Client: The target is a YraN family protein from Anthocerotibacteraceae.

Target sequence: MTKLPAEQGQSAEVWLAEQLTQQGWQVLARRWHCRWGELDLVLLGEELVVFVEVKARRQVGIDGQGLLAITPAKQRKLIRTAGLFLASREELEQCACRFDVALVGIQEAGFYLHTYISGAFEVAY

Starting binder: MREELAEEAVRLAEKRPGDITEEELEEFARRMREYLEENPDDILFYFIFRRAMRYLRRRRRRRRR

The two are predicted to dock like this:
């Protein structure tokens, strides 16, 4: 009921997960860890597992699109981590996977989804 | 071993869809997971095999035996 300032440190990942759940996505994991890295958010759709990298920013300027880039080194880490996640879940063997990026803005009134990029990068073979 | 898994993937891909059994696919998937546990740095190879598994399962489901 009470509206708190965005400065309360509420997680952008948790907020985004709640928004996506309301839209019908199933959240398989949040902040999943292994020795190779972390996955911010993991979603399940119809035979599709989506790994979402969540970026949260107080100011999203005119050219905020640069904030969505994921370096090749980060991509490799995410791919390794996703591979272990998928290997640990036999029920997901038939699912395709996709890597997305979400830019979540932070305002006094709370979080909002600024930009969502589906398929921000792919596994290079 | 990595070569053995690659050879098995090819063997399965060359079979007719109706000749591929669920047991063969489950065993291949098990070996893939085991390989990754023993070779954690070879994750790209795992994704390659994962795509092969998806292809083989789709072919099986589309075709009756």
């Amino acid at each position: 009921m009470t509206k708190l300032p965005a400065e309360q440190g509420q997680s952008a990942e948790v907020w985004l997960a709640e928004q996506l759940t309301q839209q019908g996505w199933q959240v398989l994991a949040r902040r999943w860890h292994c020795r190779w890295g972390e996955l911010d958010l993991v979603l399940l759709g119809e035979e599709l597992v989506v790994f979402v990298e969540v970026k949260a920013r107080r100011q999203v300027g005119i050219d905020g699109q640069g904030l969505l880039a994921i370096t090749p080194a980060k991509q490799r880490k995410l791919i390794r981590t996703a591979g272990l996640f998928l290997a640990s879940r036999e029920e997901l063997e038939q699912c395709a996977c996709r890597f997305d990026v979400a830019l979540v803005g932070i305002q006094e009134a709370g979080f909002y989804l600024h930009t969502y990029i589906s398929g921000a990068f792919e596994v290079a073979y | 071993m990595r070569e053995e898994l690659a050879e098995e993937a090819v063997r399965l891909a060359e079979k007719r869809p109706g000749d591929i059994t669920e047991e063969e696919l489950e065993e291949f998937a098990r070996r893939m997971r085991e390989y990754l546990e023993e070779n954690p740095d070879d994750i790209l190879f795992y994704f390659i095999f994962r795509r092969a598994m998806r292809y083989l399962r789709r072919r099986r489901r589309r075709r009756r035996r």

Consultant: Every structure and outcome here is computed, with no affinity measured.

Client: The first trial is R33M+R57E, in binder helices 2 and 3. I'm curious whether it holds the target more firmly than the starting design, our template.

Consultant: The template has no reliable pose, so neither arginine has known partners. The prediction is less firmly. The variant also lacks a clear pose, leaving the decline unexplained.

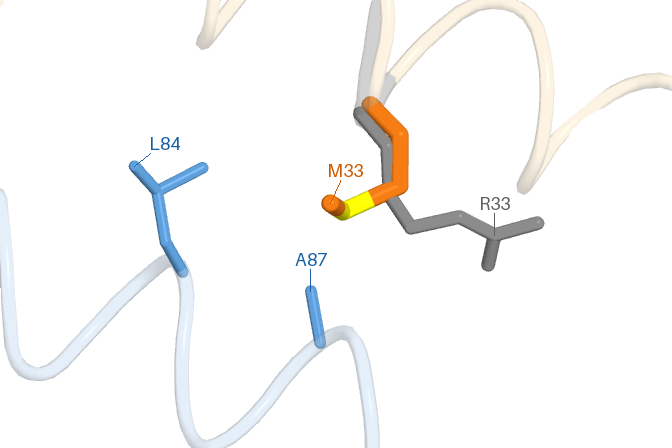
R33M near target Leu84 and Ala87, with the old binder overlaid on the new pose (old side chain gray, new orange, target blue). Throughout, dashed lines are the polar contacts of just the one model drawn; some don't hold up in repeat predictions, and the text doesn't count them.

Client: I43Q+F47K makes two hydrophobic residues in helix 3 polar, neither with known contacts. Is that bad news for binding?

Consultant: Yes, bad news in the prediction. No pose emerges, though losing hydrophobic surface may contribute.

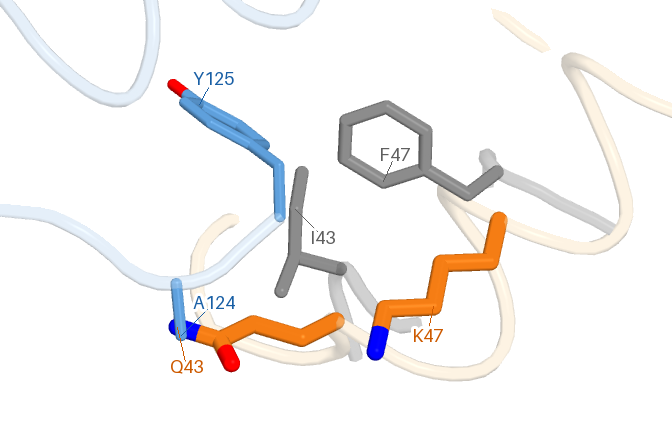
I43Q+F47K near target Ala124 and Tyr125, with the old binder overlaid.

Client: P40I+F47Y changes a loop proline and adds a hydroxyl to Phe47, both still unplaced. Should it count as gaining binding?

Consultant: No, it loses predicted binding. The docking stays uncertain, so contacts offer no explanation.

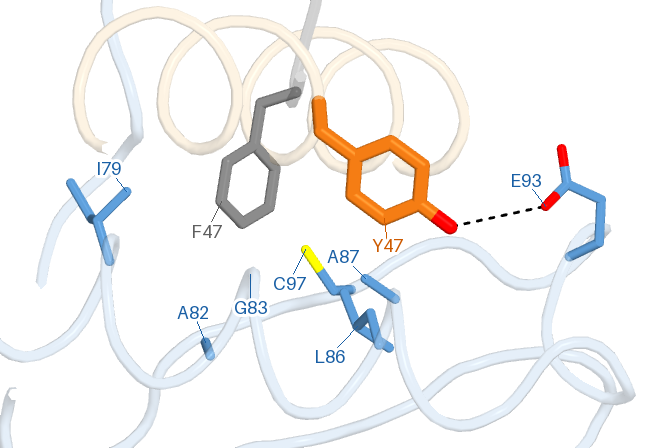
F47Y with target Ile79, Gly83, Leu86 and Cys97.

Client: Arg50 in helix 3 has no established partner either. With R50E, should we expect improvement?

Consultant: No, expect a decline. Reversing this charge alone appears unfavorable, but without a dependable pose I can't say why.

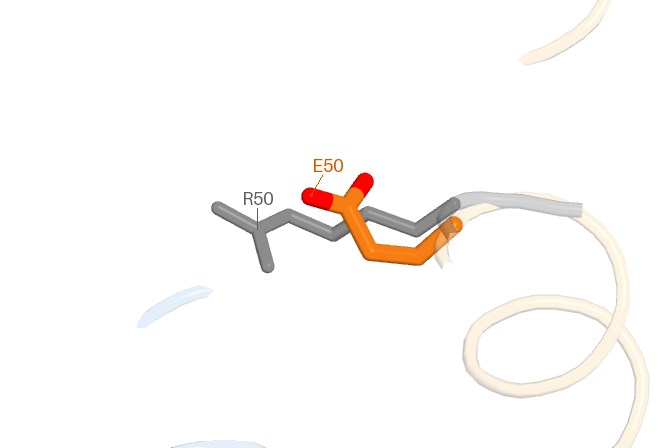
R50E with the old binder overlaid and no target residue close enough to draw.

Client: A29G+I48G removes side chains of unknown role from helices 2 and 3. Sort it: stronger, weaker or no change?

Consultant: Stronger, as predicted, and it becomes the template. A credible pose appears, although Gly29 only grazes target Glu93 and Gly48 makes no consistent contact. Any benefit is probably indirect, perhaps through how the helices settle together.

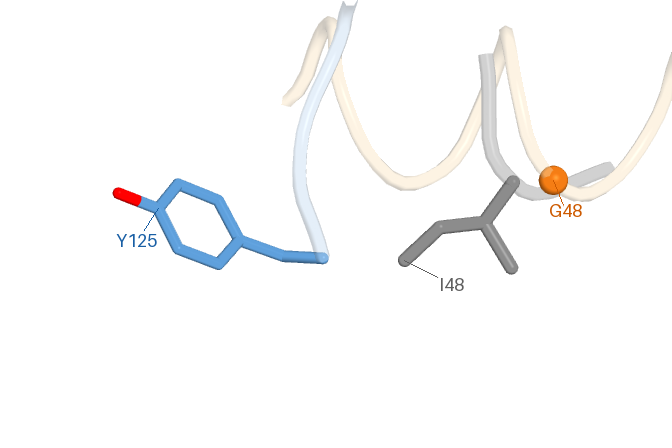
I48G near target Tyr125.

Client: Binder Arg50 now rests against target Leu86 and Glu93 and hydrogen-bonds to the backbone of Leu92 and Cys95. Its neighbor Phe49 has no lasting target contact. Does F49E+R50Q improve binding?

Consultant: No, modelled binding is far worse and the pose becomes unreliable. Glutamine is shorter and neutral, so it may miss those backbone groups. Losing Phe49 could also disturb the binder's fold.

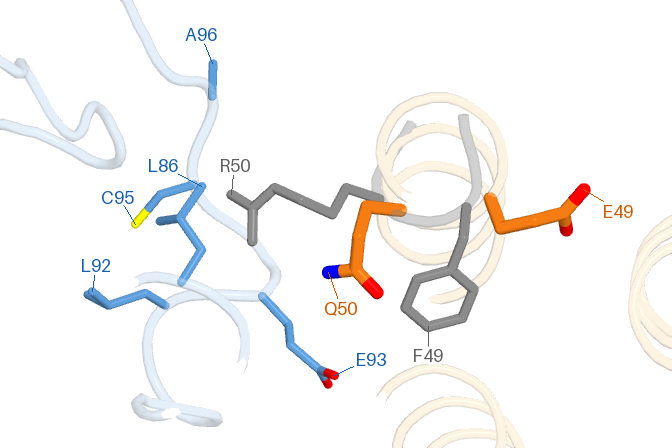
F49E+R50Q overlaid on the template's pose, near target Leu86, Leu92, Glu93 and Cys95.

Client: Binder Phe47 nestles against target Ile79, Gly83, Leu86, Cys97 and Val123. Does F47L+R50Y, which also replaces that hydrogen-bonding arginine, hold the target more firmly?

Consultant: No, less firmly by prediction, with no trustworthy pose. Leucine may underfill the hydrophobic site, and tyrosine cannot mimic arginine's charged tip. Either could be responsible.

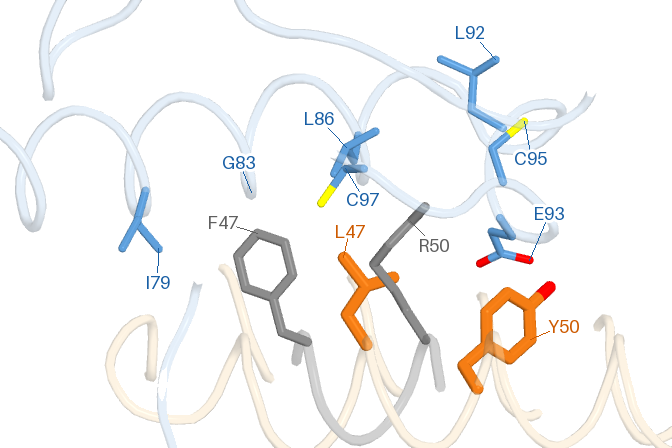
F47L+R50Y overlaid on the template's pose, near target Ile79, Leu86, Leu92 and Cys95.

Client: Binder Tyr46 lies on target Gly83 and Ala87, while Phe49 stays off the interface. Is Y46F+F49H bad news?

Consultant: Yes, very bad news for predicted binding, and the docking turns uncertain. The tyrosine hydroxyl might matter, but both Phe49 replacements accompany large declines, which hints at a structural role for that ring.

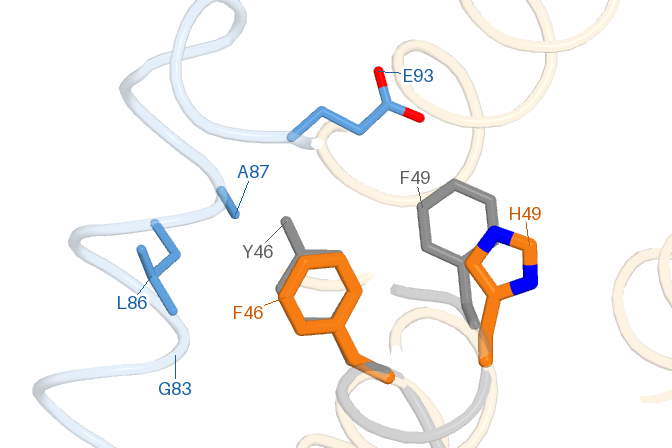
Y46F+F49H with target Gly83, Leu86, Ala87 and Glu93.

Client: R50K+R54I changes the backbone-binding Arg50 and also Arg54, which leans on target Gln94 and Ala96. Is it a gain-of-binding variant?

Consultant: No, it loses computed binding and has no clear pose. Lysine keeps the charge but lacks arginine's broad array of hydrogen-bond donors, so charge alone may be insufficient. Ile54 could share the blame.

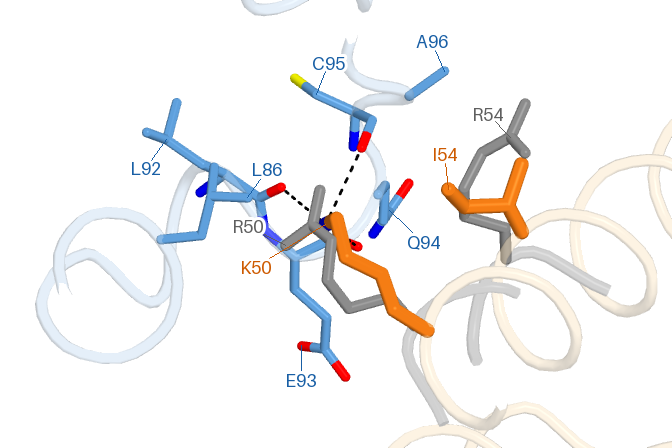
R50K+R54I with target Leu86, Leu92, Gln94, Cys95 and Ala96.

Client: Binder Leu36 in helix 2 contacts target Leu84, and Leu44, early in helix 3, skims target Val123, Ala124 and Tyr125. Should we expect improvement from L36V+L44P?

Consultant: Yes, a large improvement is expected, and both swaps enter the template. Val36 only brushes target Leu84 and Ala87, and Pro44 skims the same tail. Elsewhere, binder Ile43 gains target Leu84, and Phe47 reaches target Phe99. Proline often suits a helix's first turn, and smaller side chains may let the helix seat better, but neither swap is isolated.

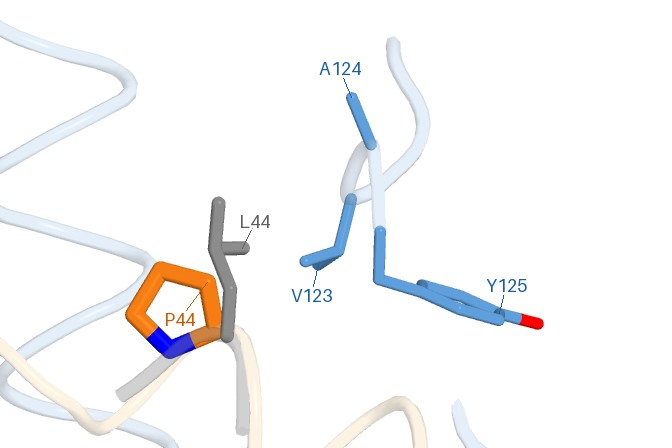
L44P with target Val123, Ala124 and Tyr125.

Client: Binder loop residue Asp41 lightly touches target Arg80, and Phe47 now has target Ala82 and Phe99 among its neighbors. Is D41G+F47S stronger, weaker or unchanged?

Consultant: Much weaker in the model, without a credible pose. Serine would leave the hydrophobic site largely empty, the likelier cause, though glycine also removes a negative charge beside target Arg80.

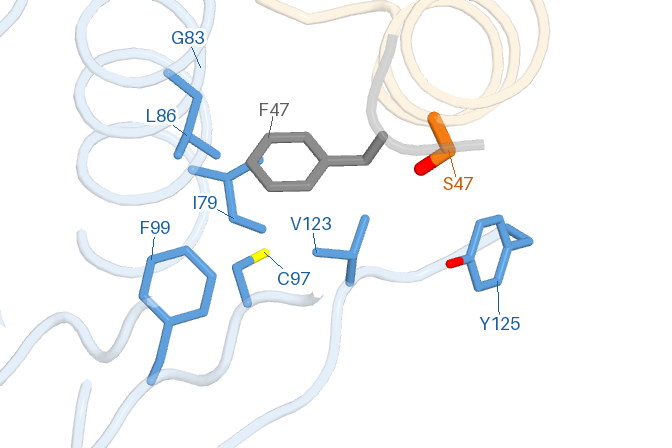
F47S with target Ile79, Leu86, Cys97, Phe99 and Val123.

Client: Binder Glu37 in helix 2 grazes target Leu84, Ala87 and Ser88, while Ile43 presses on target Ile79, Arg80 and Leu84. Does E37R+I43A improve binding?

Consultant: Yes, the prediction improves, making this the template. Arg37 hydrogen-bonds to the backbone of target Ala87, near a helix end where exposed carbonyls welcome positive charge. Ala43 keeps only target Ile79, which Pro44 now meets too. The new bond or a closer fit could explain it.

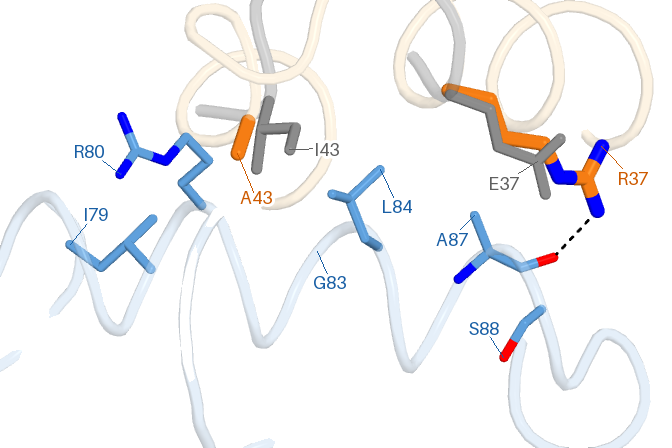
E37R+I43A with target Ile79, Arg80, Leu84 and Ala87.

Client: R37V+R54K removes that bond and replaces Arg54, which lies along target Gln94, Cys95 and Ala96. Is the target held more firmly?

Consultant: No, about as firmly in the model, so the template stays. Val37 just brushes target Leu84 and Ala87, and Lys54 brushes target Gln94 and Ala96. Apparently neither arginine is essential, which weakens the case for that hydrogen bond driving the previous gain.

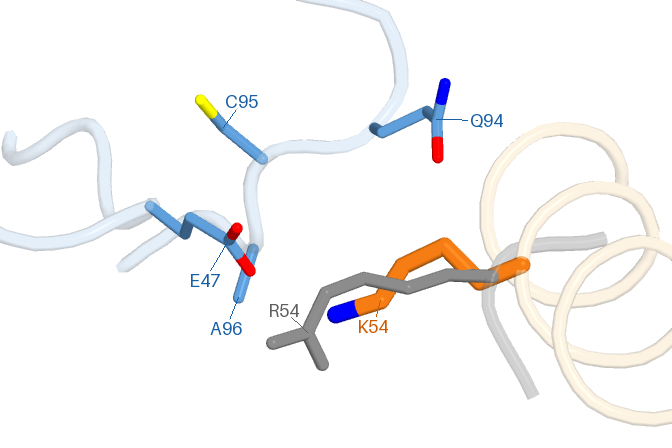
R54K with target Glu47, Gln94, Cys95 and Ala96.

Client: Glu7 in binder helix 1 and Tyr55 in helix 3 have no regular target partners. Is E7R+Y55E bad news?

Consultant: Neither good nor bad for predicted binding, and we keep the template. The replacements also stay off the interface, probably explaining the indifference.

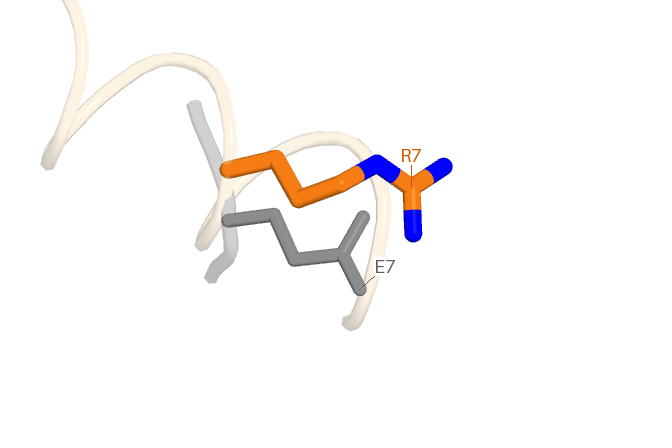
E7R, with no target residue close enough to draw.

Client: Met53 in helix 3 makes no persistent target contact either. Should M53Y count as gaining binding?

Consultant: Yes, it gains predicted binding and joins the template. Tyr53 lies against target Glu93, which binder Arg33 now contacts as well. This lone swap earns the credit, plausibly because the broad ring extends the interface over the glutamate while its hydroxyl tolerates polar surroundings.

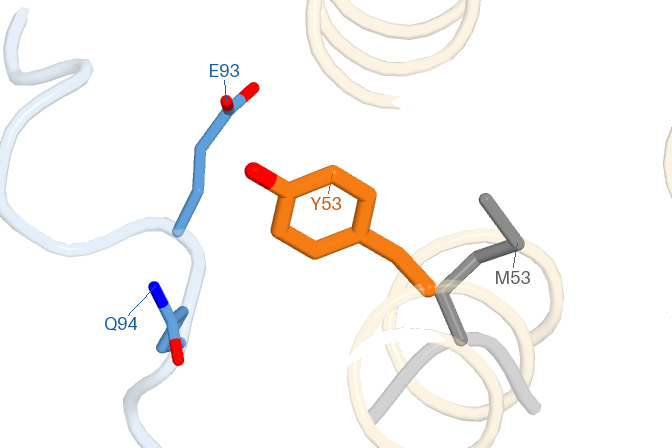
M53Y with target Glu93 and Gln94.

Client: Glu22 in helix 2, like Tyr55, has no stable target contact. Should we expect improvement from E22D+Y55E?

Consultant: No, expect no meaningful change, so neither is kept. Both replacements stay clear of the target. Binder Pro44 picks up target Val123, apparently to little effect.

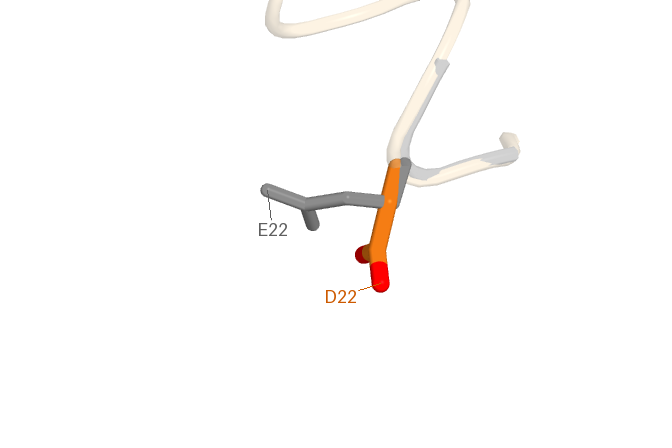
E22D, with no target residue close enough to draw.

Client: In helix 2, Tyr35 is off the interface and Val36 skims target Gly83, Leu84 and Ala87. Sort Y35V+V36I: stronger, weaker or no change?

Consultant: No real change is predicted, and the template stands. Val35 stays clear, while Ile36 sits against target Gly83 and Leu84. Binder Pro40, Ala43 and Tyr46 gain target Leu84, Arg80 and Leu86 respectively, but Pro44 loses target Ile79. The packing seems rearranged without being improved.

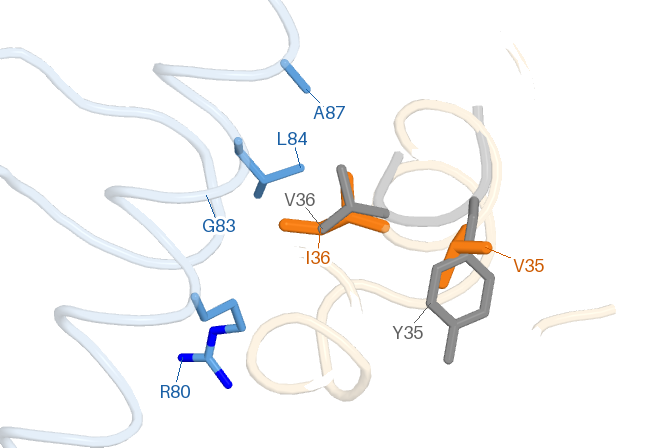
Y35V+V36I with target Arg80, Gly83, Leu84 and Ala87.

Client: Which design is best overall?

Consultant: The one carrying A29G+L36V+E37R+I43A+L44P+I48G+M53Y. Its predicted binding is far better than the start's, and its interface is modelled with confidence.

Final binder: MREELAEEAVRLAEKRPGDITEEELEEFGRRMREYVRENPDDAPFYFGFRRAYRYLRRRRRRRRR

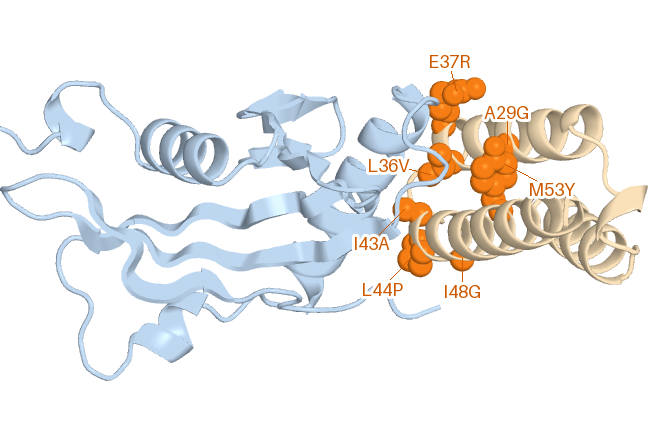
The final complex, target pale blue and binder pale orange, with side chains changed from the start as orange spheres.

Client: What does this target want from a binder?

Consultant: The predictions favor phenylalanine at binder position 47, filling the hydrophobic site around target Ile79, Leu86, Cys97, Phe99 and Val123. Beside it, they favor Tyr46 over target Gly83 and Ala87, and compact Ala43 and Pro44 against target Ile79.

Along the target's polar loop, they favor binder Arg50 bonding to the backbone of Leu92 and Cys95, and Tyr53 on target Glu93. Salt bridges flank the site in the model: binder Arg33 with target Glu90 and Glu93, and binder Asp41 with target Arg80. Binder Arg51 and Arg61 add hydrogen bonds to target Tyr125 and Gln94 respectively.

They argue against replacing binder Phe47, Phe49 or Arg50, although nearly all that evidence comes from paired swaps. Binder position 36 accepts valine or isoleucine, Arg37 and Arg54 allow some latitude, and changes away from the target at 7, 22, 35 and 55 bring no predicted benefit.